User: Which surface of the target, a bacterial abortive phage infection protein, does this nanobody cover?
Target: MNKELIEFASEHNGVITSRDVTHIGIPRVYLTRMVESGELNRVQSGVYVLPGTVLDEFAEIHFRCPKGVYSHGTALYLHDLSDRTPLKYTVTLPSSYNATHLLSVENLEIKKSIPVIYAAGITTIASPNGFIVPVYNIEKSICDVVRNKDKMDYQVVTDALKSFSKRPDKNLTRLMEYAKMLRIESAIRTYFEVLL
Starting nanobody: QVQLQESGGGLVQAGGSLRLSCAASGSFYEIFMMGWYRQAPGKQRELVAAIFEDGIPAYANSVKGRFTISRDNAANTVYLQMNSLKPEDTAVYYCNVIVERRAGFLADYWGQGTQVTVSS

This is the structural model for those sequences.
């Protein structure tokens, strides 16, 4: 038993990774030994949990795709701007990023964007089981959805815009900055004119 | 905590060159992305260039061919070589990094800004 690893995992929702162990300065062989003894379960390559810890799908996908930022309909769900549980989890990656190792993940939808757009609006949110995952802020998420509206259910888009308009934490200046970057200012203005 | 130290700004004549640098220090696992934003008086902050941990860069259209971004992963430092400077490049330049502070936790940090002034 390595007490420091158990304490670390307990402080991080029952999760410890090979990178955590390297950063702490403990030999990785302790992970192997603790799995053999039943003190940890290996749930993915380099990802270990305490017994009784269960990753939700948001956390599972995040550990498979750590640079992916939850976007579009998935970001709407995480922000409570949509009540639809995602059928596929949508992440955005930079267009230059090699994602070939992710093509086999069946419940994952990958969007690509140029790096300057990818970088704008990154934040974090707690998944349903409390795991911290990257997500675009509400303003960027609305813009993504409006830009992608032809591939989305119209009701999902309009409901998200209505919910966003009622949020006290919304930042309309930031929204319009992202809308300009994505070249959808007129679409955004039209939706907000209807919702007044 | 992550701290950013920017340097290299100043006054230069049109057609001249400047090199900005930004060194990141503190507690983090990895710097996923480093970049430069700029803000001219009366304008919104805009991205100038970014570079990922694998060395792949991205540039705003207005600076392509004139600016080169690079990073030294061992020193956690990003550089912006700015050549053929124009008066339109006059702005405060801000370093921005996206770090993985621990597994699965991305956070962004901003420098205090450095003035670049290009005289005609």
């Amino acid at each position: 038993m390595n007490k420091e690893l158990i304490e670390f995992a307990s402080e991080h929702n029952g999760v410890i990774t090979s990178r955590d162990v390297t950063h702490i300065g403990i030999p990785r062989v302790y992970l192997t030994r603790m799995v053999e003894s039943g003190e940890l379960n290996r749930v993915q390559s380099g990802v270990y949990v305490l017994p009784g810890t269960v990753l939700d799908e948001f956390a599972e996908i995040h550990f498979r795709c750590p640079k992916g930022v939850y976007s579009h309909g998935t970001a709407l769900y995480l922000h409570d701007l949509s009540d639809r549980t995602p059928l596929k989890y949508t992440v955005t990656l930079p267009s230059s990023y090699n994602a070939t190792h992710l093509l086999s993940v069946e419940n994952l939808e990958i969007k690509k964007s140029i790096p300057v757009i990818y970088a704008a609006g990154i934040t974090t949110i707690a998944s349903p089981n409390g795991f911290i995952v990257p997500v675009y802020n509400i303003e960027k998420s609305i813009c993504d959805v409006v830009r992608n509206k032809d591939k989305m259910d119209y009701q999902v888009v309009t409901d998200a815009l209505k919910s966003f308009s009622k949020r006290p934490d919304k930042n309309l200046t930031r929204l319009m900055e992202y809308a300009k970057m994505l070249r959808i200012e007129s679409a955004i203005r039209t939706y907000f004119e209807v919702l007044l | 905590q992550v701290q950013l130290q920017e340097s290299g700004g100043g006054l230069v004549q049109a057609g001249g060159s400047l090199r900005l640098s930004c060194a990141a220090s503190g507690s983090f696992y990895e710097i996923f992305m480093m970049g430069w934003y700029r803000q001219a008086p009366g304008k919104q902050r805009e991205l100038v260039a970014a570079i990922f941990e694998d060395g792949i860069p991205a540039y705003a259209n207005s600076v392509k061919g004139r600016f080169t971004i690079s990073r030294d992963n061992a020193a956690n430092t990003v550089y912006l070589q700015m050549n053929s400077l124009k008066p339109e490049d006059t702005a405060v330049y801000y370093c921005n990094v996206i770090v993985e502070r621990r597994a699965g936790f991305l956070a962004d940090y901003w420098g205090q800004g450095t003035q670049v002034t290009v005289s005609s």

Expert: It covers a patchwork of helices, strands and loops, including polar R19, D20 and K67 and hydrophobic V116, Y118 and I132. Numbering runs sequentially along each chain, with no antibody scheme. All structures and binding changes here are computed, and none is confirmed by measurement.

User: What is your verdict on F32L in CDR1: help, hindrance or neither?

Expert: Neither, by prediction. Phenylalanine rests against the target's K67 and Y118, whereas leucine only grazes K67. New contacts from framework Q44 and R45 to the target's M176 and E177 may compensate. The starting design stays.

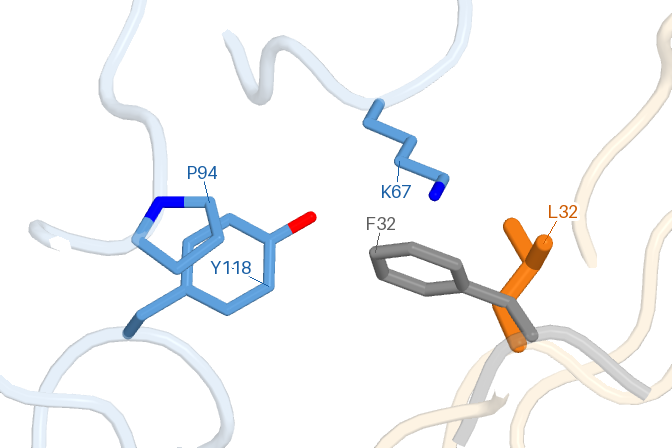
F32L near target K67 and Y118, with the old side chain gray, the new one orange and target residues blue. Throughout, dashed lines are the polar contacts of just the one model drawn; a bond that most other predictions lack is treated as absent in the text.

User: Can I order Y29A without worrying about losing binding?

Expert: No, predicted binding drops. This CDR1 tyrosine lies against the target's R19, D20 and H23 and hydrogen-bonds to D20. Alanine has neither ring nor hydroxyl, and the mutant cannot be placed reliably.

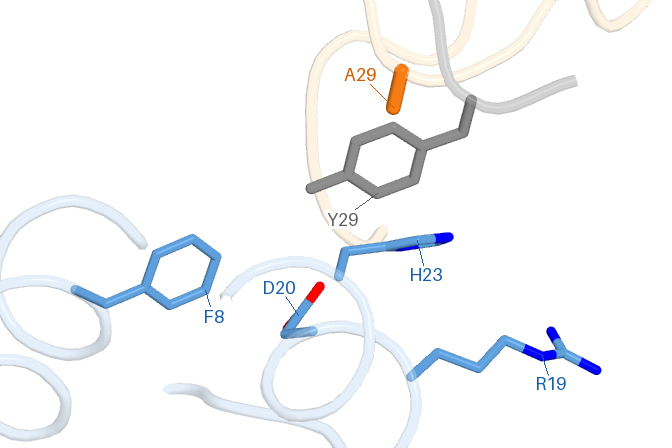
Y29A near target R19, D20 and H23.

User: After the P57I mutation, does binding go down?

Expert: No, it is predicted to go up. Neither residue at this CDR2 position keeps contact with the target, and binder M33 loses target A119, so contacts don't explain the gain. Replacing proline might free the loop. This mutant becomes the running best.

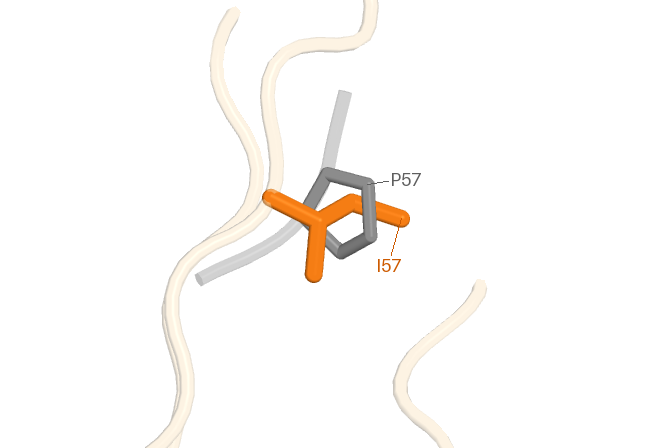
P57I, with the old binder overlaid on the new pose.

User: State whether F32A with A58F is favourable for binding.

Expert: Strongly unfavourable in the prediction, with no trustworthy pose. F32A removes the ring beside target K67, while A58F adds bulk where CDR2 meets target V116. Lost packing or crowding could be responsible.

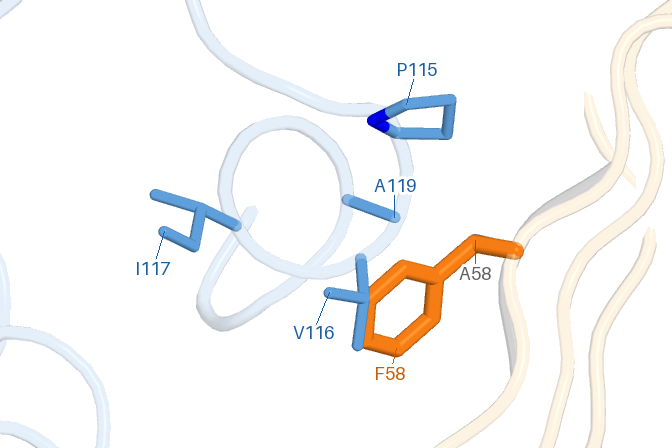
A58F overlaid on the earlier pose, near target P115, V116 and A119.

User: Does the F52R, G104L mutant bind more tightly than the running best?

Expert: No, modelled binding is far weaker and the pose uncertain. F52R puts a charge where a CDR2 ring touches target A119. In CDR3, G104 hydrogen-bonds through its backbone to target H62, a close approach that leucine may obstruct. Neither mutation can be blamed alone.

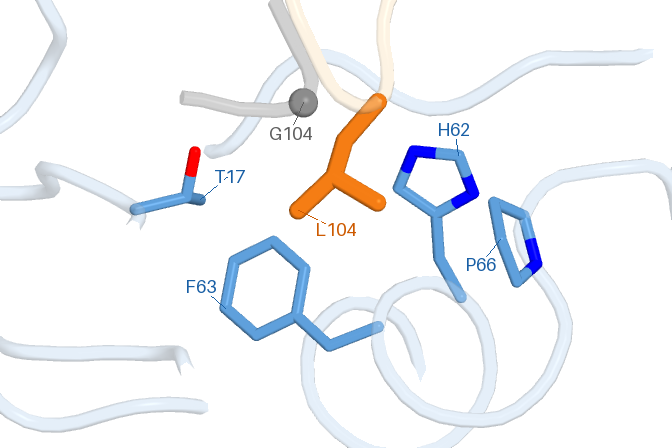
G104L near target T17, H62 and F63.

User: Any binding benefit from A103I?

Expert: None, it is a predicted liability. This CDR3 alanine brushes the target's T17, D20 and F63. Isoleucine presses against T17 and R19, but neighbouring binder R102 loses its hydrogen bond to target H12. Branching so near the backbone may unsettle the loop.

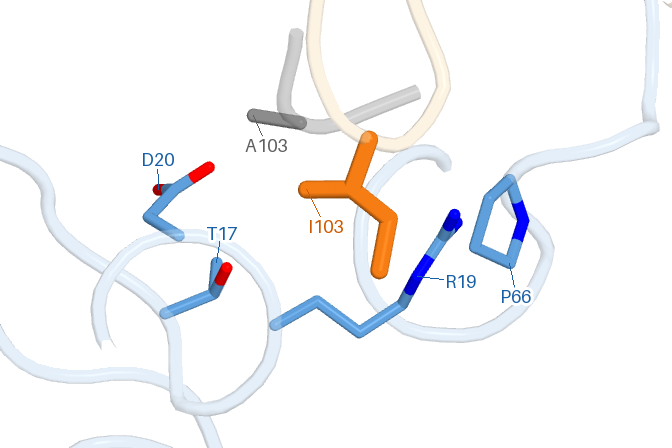
A103I near target T17, R19 and D20, with the old binder overlaid on the new pose.

User: Is Y29P with Y59R a help or a hindrance?

Expert: A large predicted hindrance, leaving no dependable pose. Proline gives up tyrosine's contacts with target D20 and H23 and may distort CDR1. Y59 in CDR2 has no lasting target contact, though its replacement could also contribute.

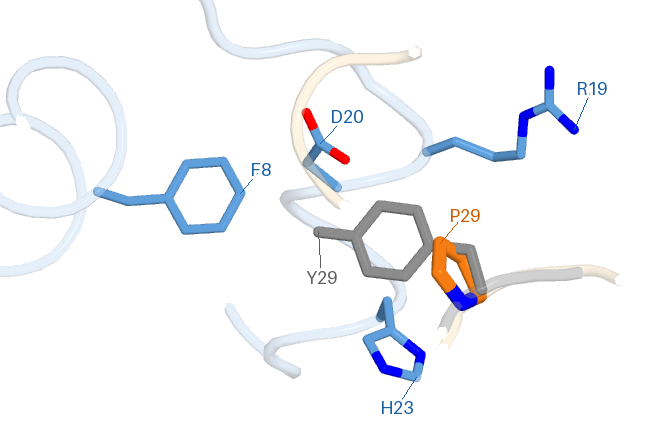
Y29P near target R19, D20 and H23.

User: Can I order Y29F and expect to keep binding?

Expert: No, it is expected to fall. The ring still meets target D20 and H23, but the hydrogen bond to D20 disappears, as does that from binder R102 to target H12. Since only a hydroxyl is removed, that group appears to matter.

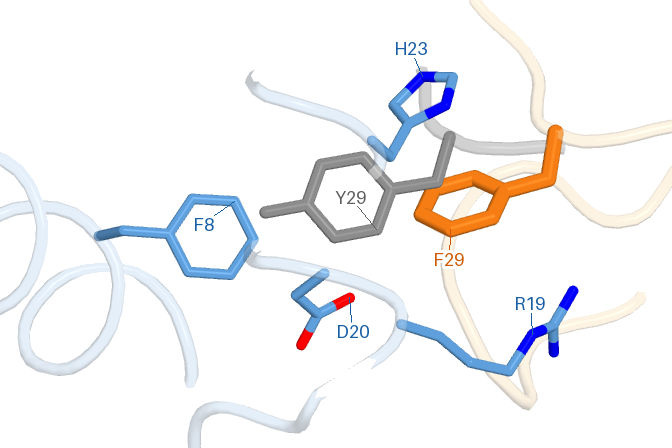
Y29F near target D20 and H23.

User: Does binding go down after A58E and Y59R?

Expert: Yes, in the prediction. Alanine sits against target V116, while glutamate only skims P115, and position 59 stays clear of the target. Binder F52 loses target A119, although F105 gains T124. A charge may suit this nonpolar patch poorly, but the mutations' effects are entangled.

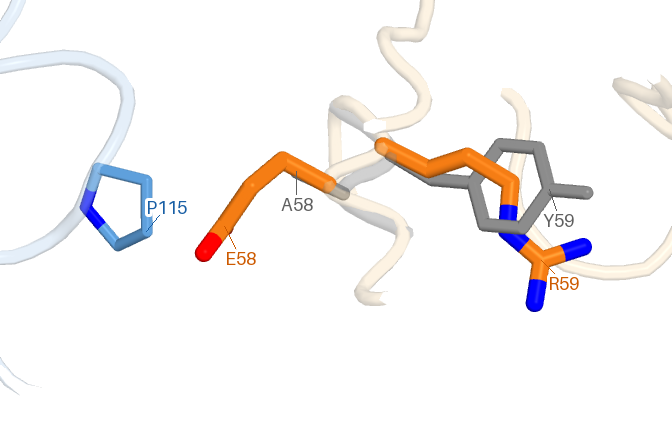
A58E and Y59R near target P115, with the old binder overlaid on the new pose.

User: State whether I57F is favourable or unfavourable.

Expert: Neither, it looks neutral in the model. Isoleucine makes no regular contact, and phenylalanine hardly reaches target P115. Binder R45 approaches the like-charged target R174, and binder R102 loses its bond to H12, without evident net cost. I57 stays.

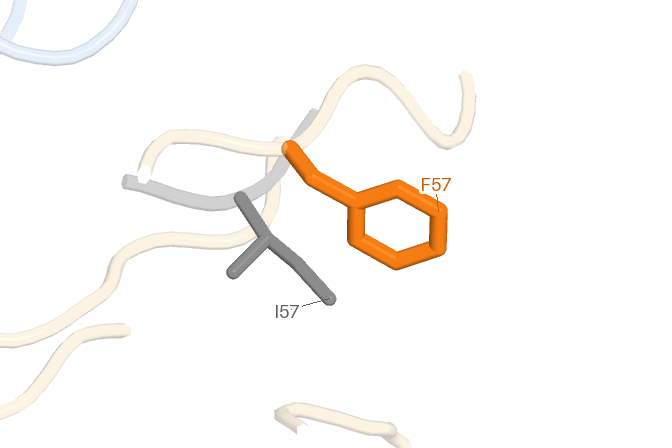
Close-up of I57F.

User: Does Y29L with I56V bind more tightly than the running best?

Expert: No, predicted binding is weaker. Leucine keeps target H23 but loses D20, while CDR2 valine touches target P115 as isoleucine does. Binder L106 gains target T124. Given the other position 29 mutants, losing tyrosine is the likelier cause.

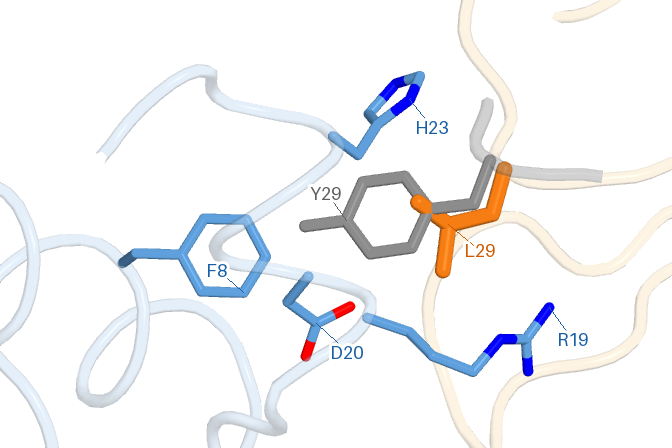
Y29L near target D20 and H23.

User: Any benefit from D54N?

Expert: None, binding is predicted to suffer. This CDR2 aspartate has no stable target contact, and asparagine merely brushes target S96. The bond from binder R102 to target H12 goes, but it also goes with I57F, so contacts leave the drop unexplained.

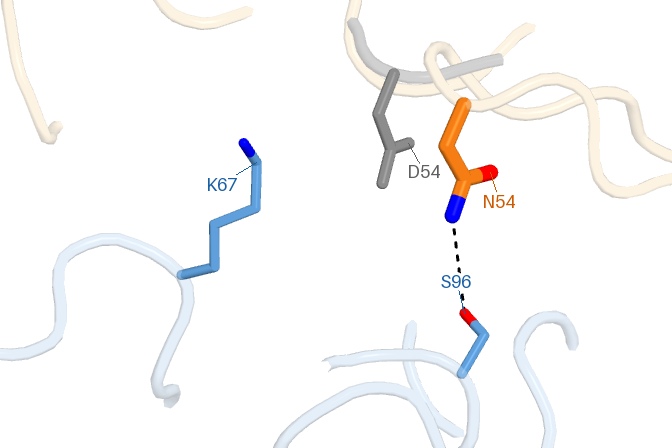
D54N near target K67 and S96.

User: What is your verdict on R102Y with A103M?

Expert: A large predicted help, making this the running best. Tyrosine keeps arginine's packing against target H12, without the hydrogen bond. Methionine reaches well beyond alanine, nestling among the target's F8, H12, V15 and F63, while its backbone hydrogen-bonds to D20 and H62. Binder F52 shifts from target A119 to V116, and F105 and L106 gain P134 and Y118. A flexible, unbranched chain plausibly enters a hydrophobic pocket that isoleucine misses, though the mutations share the credit.

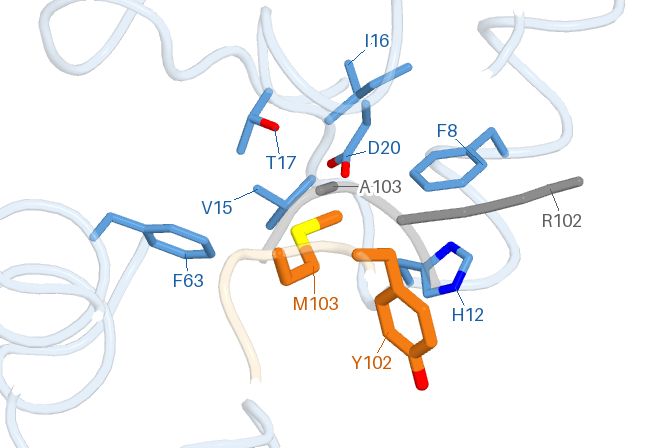
R102Y and A103M near target F8, H12, V15 and F63.

User: Can I order F32M without losing binding?

Expert: No, computed binding declines. Methionine touches target Y118 as phenylalanine does, but binder Y29, F105 and L106 lose packing with D20, P134 and Y118, respectively. Binder E30 gains a salt bridge to target R19. Leucine is tolerated in the starting design, so the cause may be methionine's flexibility or the changed surroundings.

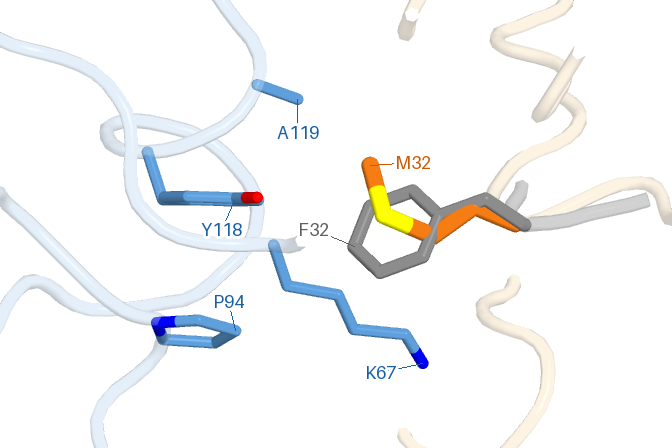
F32M near target K67 and Y118.

User: After F105L, does binding go down?

Expert: No, the prediction has it rising, and the mutation is kept. At this CDR3 position, leucine retains the target's H62 and I132 and trades P134 for V133. Binder E100 gains a salt bridge to target K67. The smaller hydrophobic side chain may let the loop settle closer.

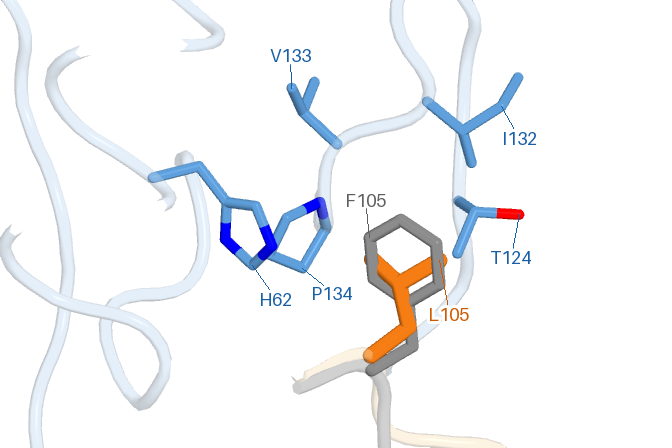
F105L near target H62, I132, V133 and P134.

User: Which design is best overall?

Expert: The one carrying P57I, R102Y, A103M and F105L, predicted to bind far better than the start, with a confidently modelled interface.
Final nanobody: QVQLQESGGGLVQAGGSLRLSCAASGSFYEIFMMGWYRQAPGKQRELVAAIFEDGIIAYANSVKGRFTISRDNAANTVYLQMNSLKPEDTAVYYCNVIVERYMGLLADYWGQGTQVTVSS

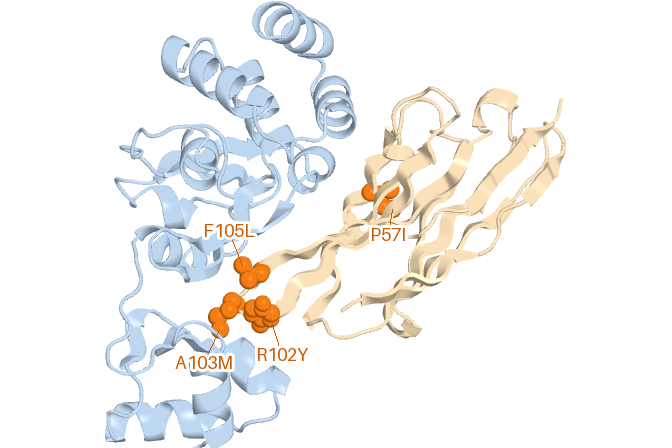
The final complex, with the target pale blue, the binder pale orange and the changed side chains as orange spheres.

User: What does this target want from a binder?

Expert: The predictions favour tyrosine at binder position 29, its ring against target D20 and H23 and its hydroxyl bonded to D20. In CDR3, they favour Y102 beside target H12, paired with flexible M103 in the F8, V15 and F63 pocket, and leucine at 105 against H62 and I132. Binder F32 and F52 supply packing around target Y118, P115 and V116, while acidic E53 and E100 pair with K67, and E100 also with R19. Isoleucine or phenylalanine suits position 57, and aspartate suits 54, for unclear reasons.

The predictions argue against replacing Y29 and against A103I, D54N and F32M. Arginine at 52 or 59, bulk or charge at 58, alanine at 32 and leucine at 104 also look risky, although these appear only in paired mutations.